# Mutating a minibinder against a universal stress protein

The binder covered a mixed surface on a universal stress protein from Chloroflexota: a helical face rich in charged residues, the neighbouring β-strands and a nearby loop. Its own 63 residues formed two helices, a short strand and a tail.

Target sequence: MATVLFPITRESADEAVALAPELARHLRPGEDTVIVLQTECLHGLFTDVDEDAMEMESRRILEATERVADALRRQGLTVETVWECVQAPRRPVDPDTVQRLGADAVFVPRHGGLARLFEALALRRLRRHGIPILRPEPAPVPTPS

Starting binder: SDVGPIESPRELLESLEYLRSLREYAEATGSEEAWERYERVRALVMERAREFFAGATFRERNR

Predicted complex (target, then binder):
């Protein structure tokens, strides 16, 4: 019985939904749990904005988390959701957060381009702390009919 | 009239939706009392939101 952390943002939710079948292949439905960790850098966004902007962003965040959680549940996985505010954008997942949430491993999807640099930094930090890493690949693009 | 604690994104969204309903009512009626209530609740909601965003990590399990 394993608990695996899946970090997402509201910007990566569509990719995360597409990854759900591949994540399920790394896990055991009915036995393993996924923690969807939505990490947002909200500095300046919510400190002095009006209530309408705050409502819109809160809705986007909640909807993104729920869409990913629902996609994983449709694969038969047990899913918990966790929300975390961080002080800087593009922060790699903090090893202390992994330990605090009781996760046994972290999903770090493979990416290209600039995302590979931030990905590599996150992998280095997690490995330094002895945290197991799972590297699912994005699902193949569906063939048009 | 009072806003409860905000300890999750769902509670935050619900509080903001309530605040918007108060504003819409005050706009529709033009009531000075409705505007005063809106302003009081807004101040409290914003205070709770700032406390929530000040770094509390929370865990919510959904099925």
């Amino acid at each position: 019985m394993a608990t695996v952390l899946f970090p997402i943002t509201r910007e990566s939710a569509d990719e995360a939904v597409a990854l759900a079948p591949e994540l399920a292949r790394h896990l055991r439905p009915g036995e393993d749990t996924v923690i969807v960790l939505q990490t947002e850098c909200l500095h300046g966004l919510f400190t002095d904005v009006d209530e309408d902007a705050m409502e819109m962003e809160s809705r986007r965040i909640l909807e993104a988390t729920e869409r990913v959680a629902d996609a994983l549940r449709r694969q038969g996985l047990t899913v918990e959701t966790v929300w975390e505010c961080v002080q800087a954008p593009r922060r790699p997942v903090d090893p202390d957060t992994v330990q605090r949430l009781g996760a046994d491993a972290v999903f770090v999807p493979r990416h290209g381009g600039l995302a590979r640099l931030f990905e590599a930094l996150a992998l280095r930090r997690l490995r330094r702390h002895g945290i197991p890493i799972l590297r699912p690949e994005p699902a193949p693009v569906p063939t048009p009919s | 009239s009072d806003v409860g604690p905000i300890e999750s994104p769902r509670e935050l969204l619900e509080s903001l939706e309530y605040l918007r309903s108060l504003r819409e009512y005050a706009e529709a009626t033009g009531s000075e009392e409705a505007w005063e209530r809106y302003e009081r609740v807004r101040a409290l909601v914003m205070e709770r939101a700032r406390e929530f965003f000040a770094g509390a990590t929370f865990r919510e399990r959904n099925r």

All structures and binding effects here came from computation rather than measurement. Each variant was built on, and compared with, the current lead, initially the starting binder. Residues belong to the binder unless marked as the target's.

## 1. Arg20 to Lys, Arg23 to Asn

Together, these first-helix mutations made predicted binding much weaker. Arg20 had formed a salt bridge with target Glu55, and Arg23 with target Glu51 and Asp52. The variant could not be placed reliably, perhaps because this acidic patch needed arginine's reach and charge.

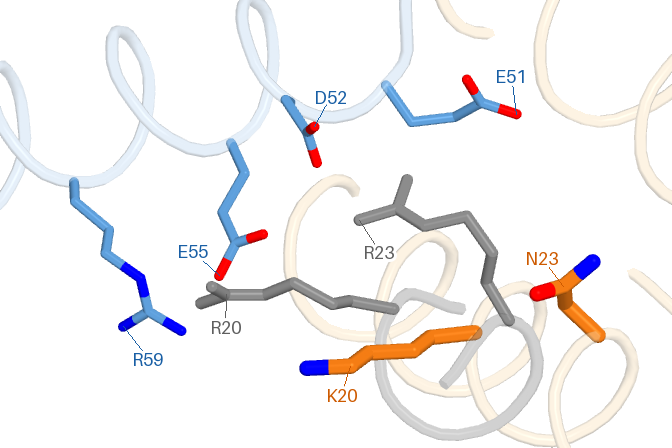
Arg20 to Lys and Arg23 to Asn near target Glu51, Asp52, Glu55 and Arg59, with old side chains gray, new ones orange and target residues blue. Here and below, any dashes link polar atoms that lie close in one sampled model; the text follows the consensus of the predictions, so the two can differ.

## 2. Met46 to Leu, Phe53 to Gln

This second-helix pair came out ahead in the prediction and became the current lead. Leu46 kept methionine's contact with target Met54, exchanging target Glu51 for Val49. Phe53 had rested against target Leu42, Phe46, Met54 and Trp83; Gln53 lay against target Leu42 and Leu45 and hydrogen-bonded to the former's backbone. Either mutation could have supplied the gain.

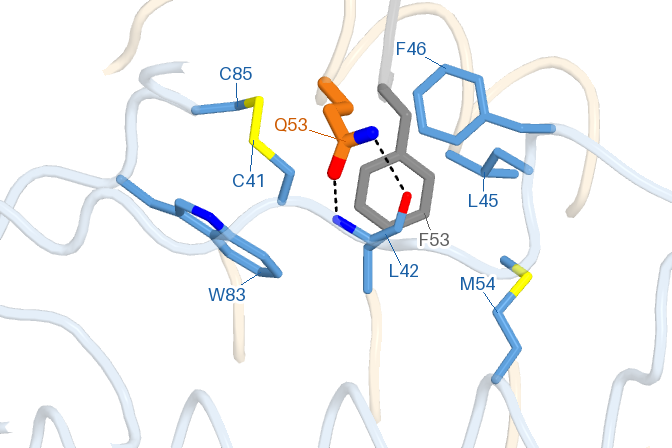
Phe53 to Gln, with target Leu42, Leu45, Phe46, Met54 and Trp83.

## 3. Arg10 to Pro, Tyr38 to Thr, Glu60 to His, Arg61 to Asp

Predicted binding was weaker. Helical positions 10 and 38 lost a salt bridge to target Glu66 and a hydrogen bond to target Glu51, respectively. In the strand and tail, position 60 lost its backbone bond to target Thr81, and position 61 its salt bridge to target Glu80. Any of these losses might have mattered.

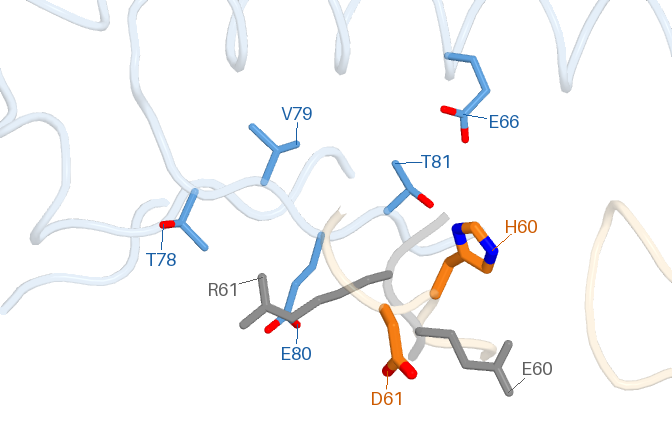
Glu60 to His and Arg61 to Asp, with target Glu80 and Thr81.

## 4. Asn62 to Asp

This tail mutation strengthened predicted binding and joined the current lead. Asn62 had only grazed target Arg73, whereas Asp62 formed a salt bridge with it and a backbone hydrogen bond with target Val79. A complementary charge, on a side chain of similar size, probably anchored the tail.

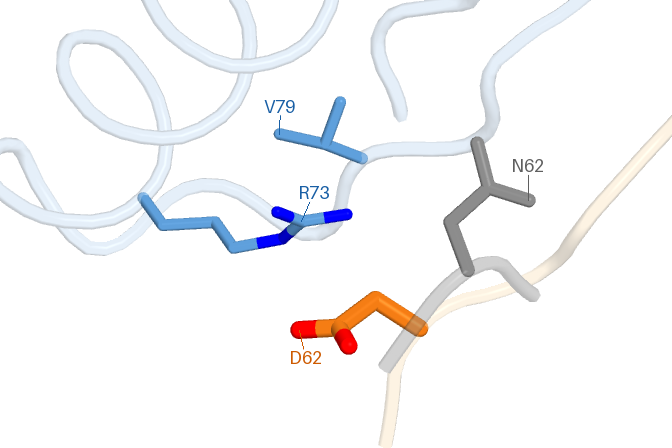
Asn62 to Asp beside target Arg73 and Val79, with the old binder laid onto the new pose.

## 5. Glu17 to Ile, Glu32 to Pro

The prediction was essentially unchanged, and the current lead stayed. In the first helix, Ile17 gave up a salt bridge to target Arg59 but removed a negative charge near target Glu55, effects that may have cancelled. Position 32, in the second helix, made no lasting contact before or after.

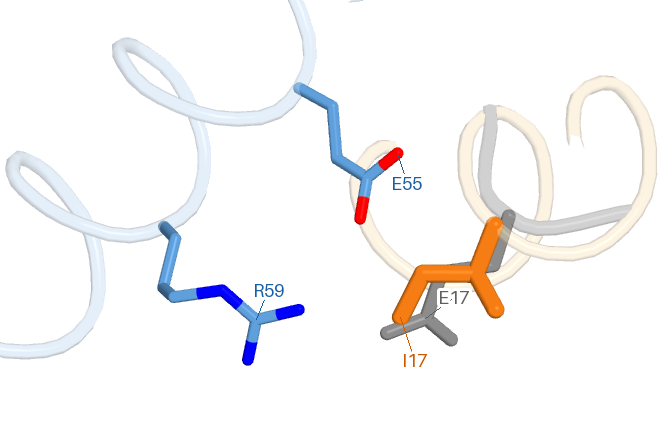
Glu17 to Ile, with target Glu55 and Arg59.

## 6. Ala56 to Asp, Arg59 to Gln

The variant came out behind in the prediction. Loop position 56 lost its slight contact. In the strand, Arg59 had engaged target Glu80, Val82 and the Leu101 backbone; Gln59 met target Trp83 instead. Backbone bonds from Phe58 and Glu60 vanished, and Asp62 took over pairing with target Thr81, suggesting that the strand had slipped.

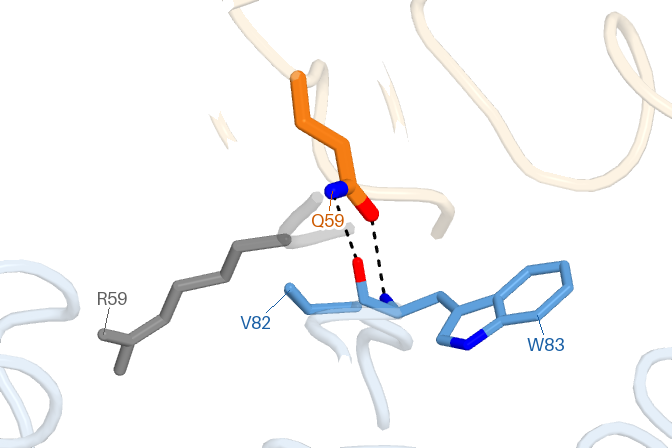
Arg59 to Gln near target Val82 and Trp83, with the old binder laid onto the new pose.

## 7. Gln53 to Phe, Glu60 to Arg

Predicted binding fell sharply. The restored phenylalanine touched target Leu42, Phe46 and Cys85 but could not make glutamine's side-chain hydrogen bond. Arg60 lost the backbone pairing with target Thr81. The two effects could not be separated.

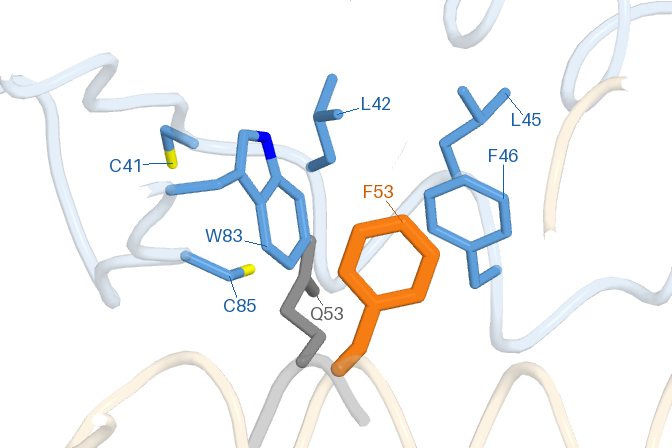
Gln53 to Phe, with target Leu42, Leu45, Phe46 and Cys85.

## 8. Leu13 to Arg

On its own, this first-helix mutation put the variant far behind in the prediction. Leu13 had lain against target Arg59, and its replacement left no dependable model of the complex. A long, positive side chain plausibly crowded and repelled that arginine.

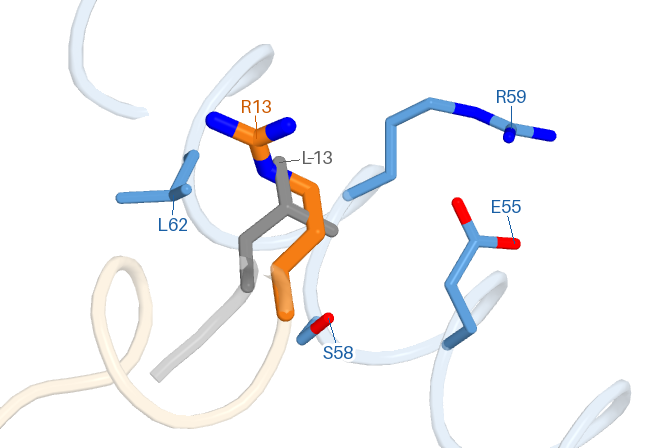
Leu13 to Arg, with target Glu55, Ser58, Arg59 and Leu62.

## 9. Leu12 to Ala, Arg59 to Gln

Much weaker binding was predicted. From the first helix, Leu12 had reached target Leu42, Ser58 and Trp83; the small alanine only brushed the last two. Gln59 still touched target Val82 but lost the bonds to target Glu80 and Leu101. Both sites may have contributed.

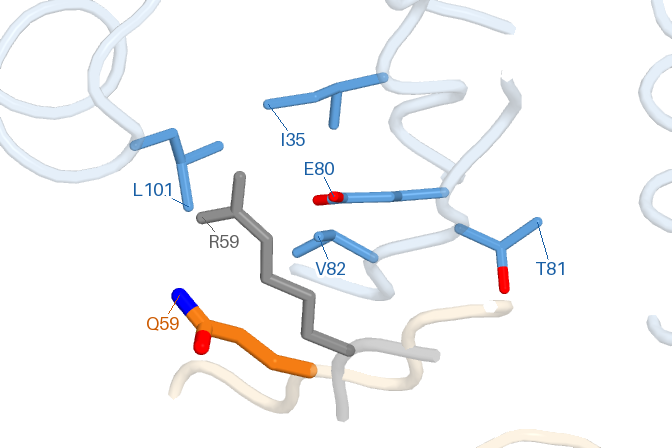
Arg59 to Gln, with target Glu80, Val82 and Leu101.

## 10. Arg42 to Met, Arg50 to Glu, Thr57 to Trp, Phe58 to Ser

This set fell far behind in the prediction. In the second helix, Arg42 had paired with target Glu51, and Arg50 had contacted target Leu45 and Phe46. In the strand, Thr57 had hydrogen-bonded to target Glu84, and Phe58 to the backbone of target Trp83. No trustworthy placement emerged, so the cause remained unresolved.

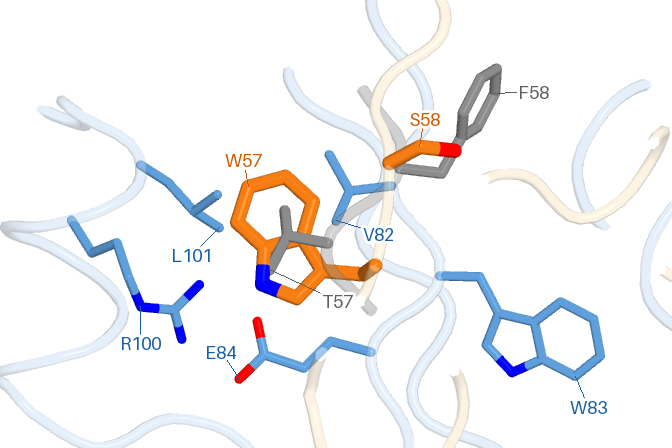
Thr57 to Trp and Phe58 to Ser, with target Val82, Trp83 and Glu84.

## 11. Leu19 to Phe, Gln53 to Arg, Ala56 to Arg, Glu60 to Tyr

Predicted binding was far weaker, and the binder's position became uncertain. Leu19, in the first helix, had touched target Glu51, while the other residues had lain near target Leu42 and along the target's strand. Every replacement was larger, so crowding was one possible explanation.

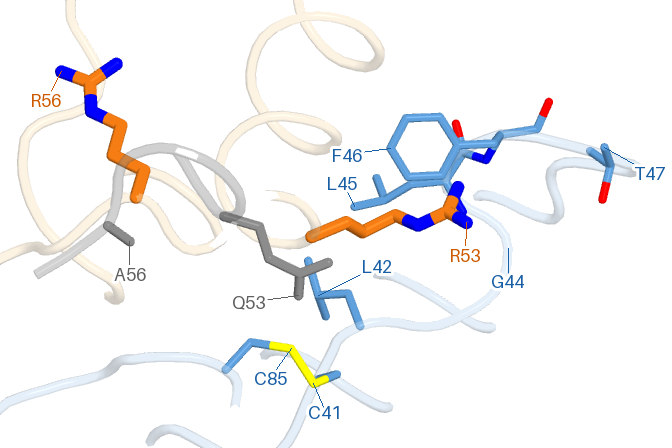
Gln53 to Arg and Ala56 to Arg near target Leu42, Phe46 and Cys85, with the variant laid onto the earlier design's pose.

## 12. Arg50 to Ser, Asp62 to Glu

These mutations came out about level in the prediction and were not kept. Ser50 still touched target Leu45, though it lost the hydrogen bond there and the contact with target Phe46. Glu62 lost the backbone bond to target Val79 but preserved the salt bridge to target Arg73, suggesting that either acid could serve.

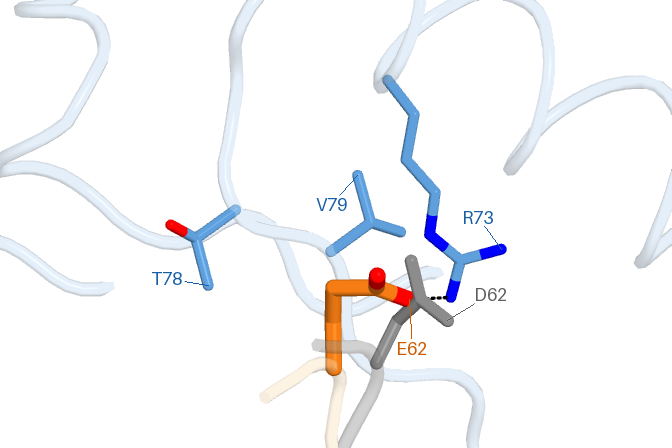
Asp62 to Glu, with target Arg73, Thr78 and Val79.

## 13. Pro9 to Leu, Leu13 to Tyr, Ala49 to Met, Thr57 to Phe

The prediction placed this variant far behind. Leu9 and Tyr13 spread further across the target's helix, both reaching target Leu62, while second-helix Met49 settled against target Leu45 and Met54. However, Phe57 lost the hydrogen bond to target Glu84, and Glu17 its bridge to target Arg59. Extra bulk apparently did not compensate.

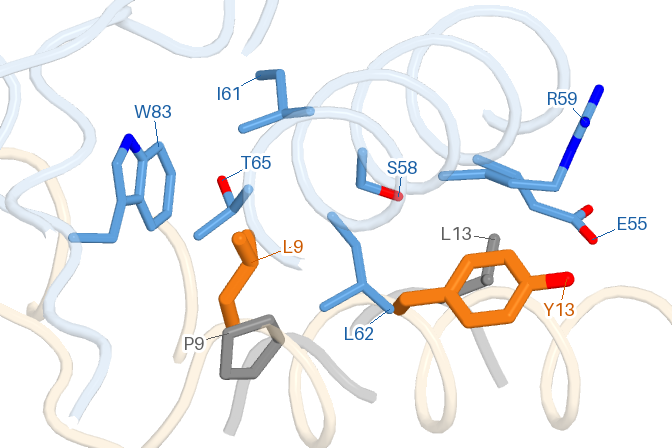
Leu13 to Tyr and Pro9 to Leu, with target Arg59, Ile61, Leu62 and Trp83.

## 14. Gln53 to Phe, Ala56 to Ile, Thr57 to Asn, Glu60 to His

A large drop in predicted binding followed. Phe53 met target Leu42 and Phe46, but Ile56 made no lasting contact. The hydrogen bonds from positions 57, 58 and 60 to the target's strand all disappeared, making disrupted strand pairing a likely contributor.

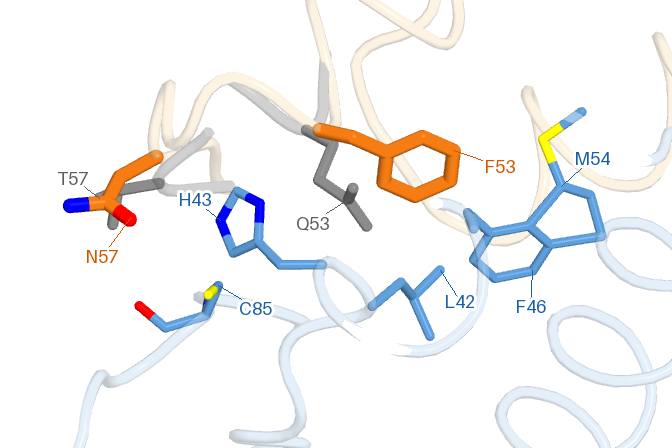
Gln53 to Phe and Thr57 to Asn near target Leu42, Phe46 and Cys85, with the old binder laid onto the new pose.

## 15. Gly55 to Arg

Predicted binding weakened. Neither residue, at the end of the second helix, consistently touched the target, so contacts did not explain the result. Glycine's flexibility may have eased the turn toward the strand.

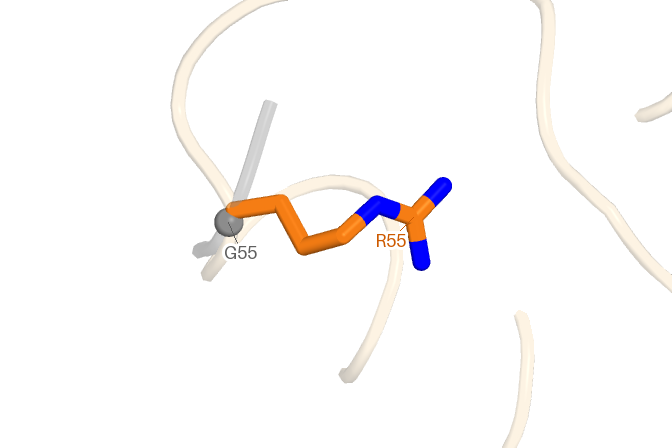
Gly55 to Arg, with no target residue close enough to be drawn.

## 16. Arg10 to Gln, Leu13 to Asn, Glu17 to Ile, Arg50 to Lys

This combination trailed badly in the prediction. Asn13 gained a hydrogen bond to target Ser58, but positions 10 and 17 lost their salt bridges to target Glu66 and Arg59, and Lys50 left the interface. Variants 5 and 12 had tolerated changes at 17 and 50, casting more suspicion on 10 and 13.

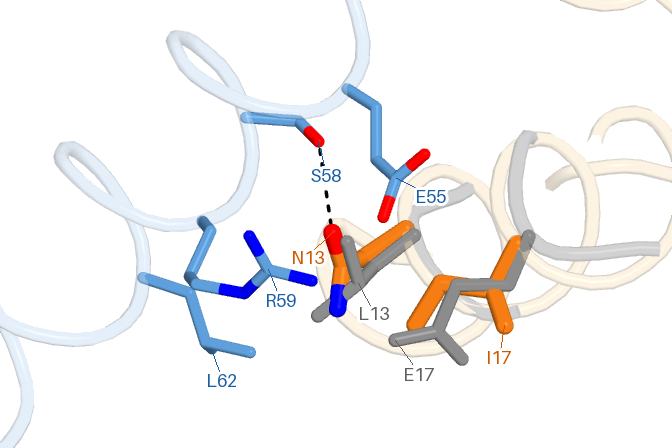
Leu13 to Asn and Glu17 to Ile, with target Glu55, Ser58, Arg59 and Leu62.

## 17. Leu13 to Ile, Glu60 to Leu

Predicted binding was much weaker despite the modest change at position 13. Ile13 added contacts with target Ser58 and Leu62, and Leu60 kept the backbone bond to target Thr81. Arg10, Glu17 and Arg20 lost some packing, but the contacts did not readily explain so large a drop.

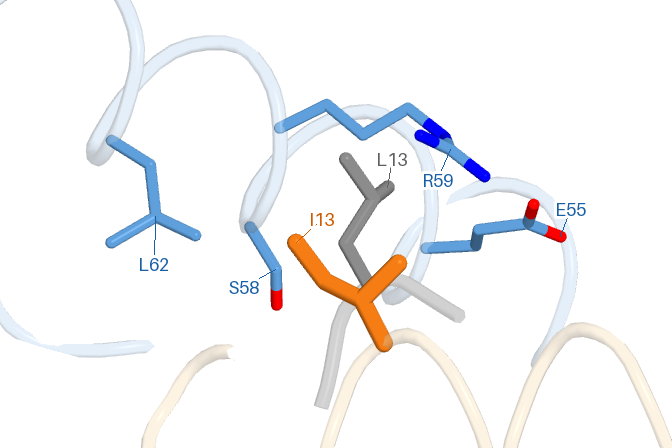
Leu13 to Ile, with target Ser58, Arg59 and Leu62.

## 18. Arg59 to Tyr

Tyrosine came out behind in the prediction. It lay against target Val82 and Leu101 but lost arginine's salt bridge to target Glu80 and hydrogen bond to the target Leu101 backbone. Phe58 also lost its backbone pairing. Consistent with both Gln59 variants, arginine's polar tip seemed to help secure the strand.

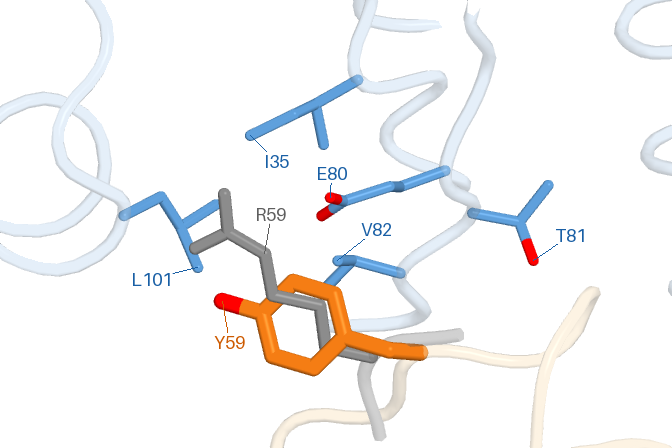
Arg59 to Tyr, with target Glu80, Val82 and Leu101.

## 19. Leu12 to Lys, Gln53 to Phe, Ala56 to Gly, Phe58 to Tyr

Predicted binding was stronger, and this variant became the current lead. Lys12 traded leucine's packing for a salt bridge to target Glu40 and a hydrogen bond to target Ser58. Phe53 nestled among target Glu40, Leu42, Trp83 and Cys85. Gly56 extended the backbone pairing to target Cys85, while Tyr58 kept the backbone bond to target Trp83 and also packed against it. No single mutation could be credited, and variants 7 and 14 suggested that the value of Phe53 depended on its neighbours.

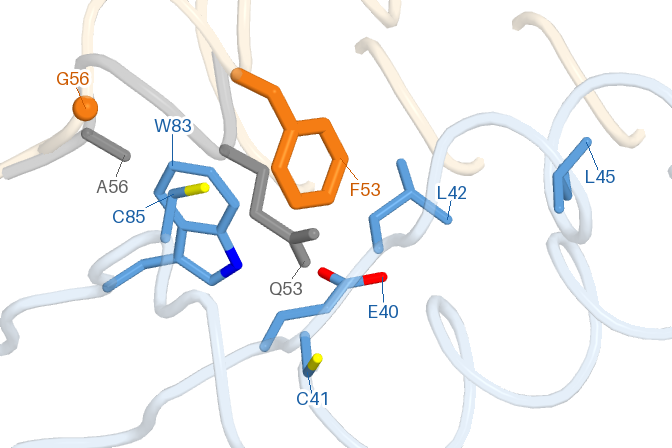
Gln53 to Phe and Ala56 to Gly, with target Glu40, Leu42, Trp83 and Cys85.

## The final design and the target's preferences

Variant 19 was the best overall, far ahead of the start in the prediction and with a confidently modelled interface. It carried Lys12, Leu46, Gly56, Tyr58 and Asp62, with position 53 back at phenylalanine.

Final binder: SDVGPIESPREKLESLEYLRSLREYAEATGSEEAWERYERVRALVLERAREFFAGGTYRERDR

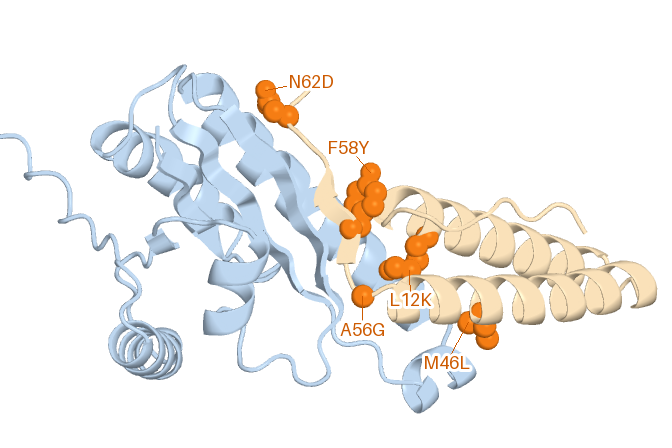
The whole final complex, with the target pale blue, the binder pale orange and side chains that differ from the start as orange spheres.

Single mutations gave the clearest guidance. The predictions favored leucine at 13 against target Arg59, arginine at 59 facing target Glu80, an acid at 62 facing target Arg73, and glycine at 55.

Combined mutations suggested, less certainly, keeping arginines at 10, 20, 23, 42 and 61 opposite the target's acidic residues. They also favored Lys12 toward target Glu40, together with aromatic residues at 53 and 58 around target Trp83, and Gly56 and Glu60 pairing with the target's strand.

The changes to avoid, according to the predictions, were those that put positive charge at 13, stripped the arginines' salt bridges, or added bulk at the expense of hydrogen bonds along the strand.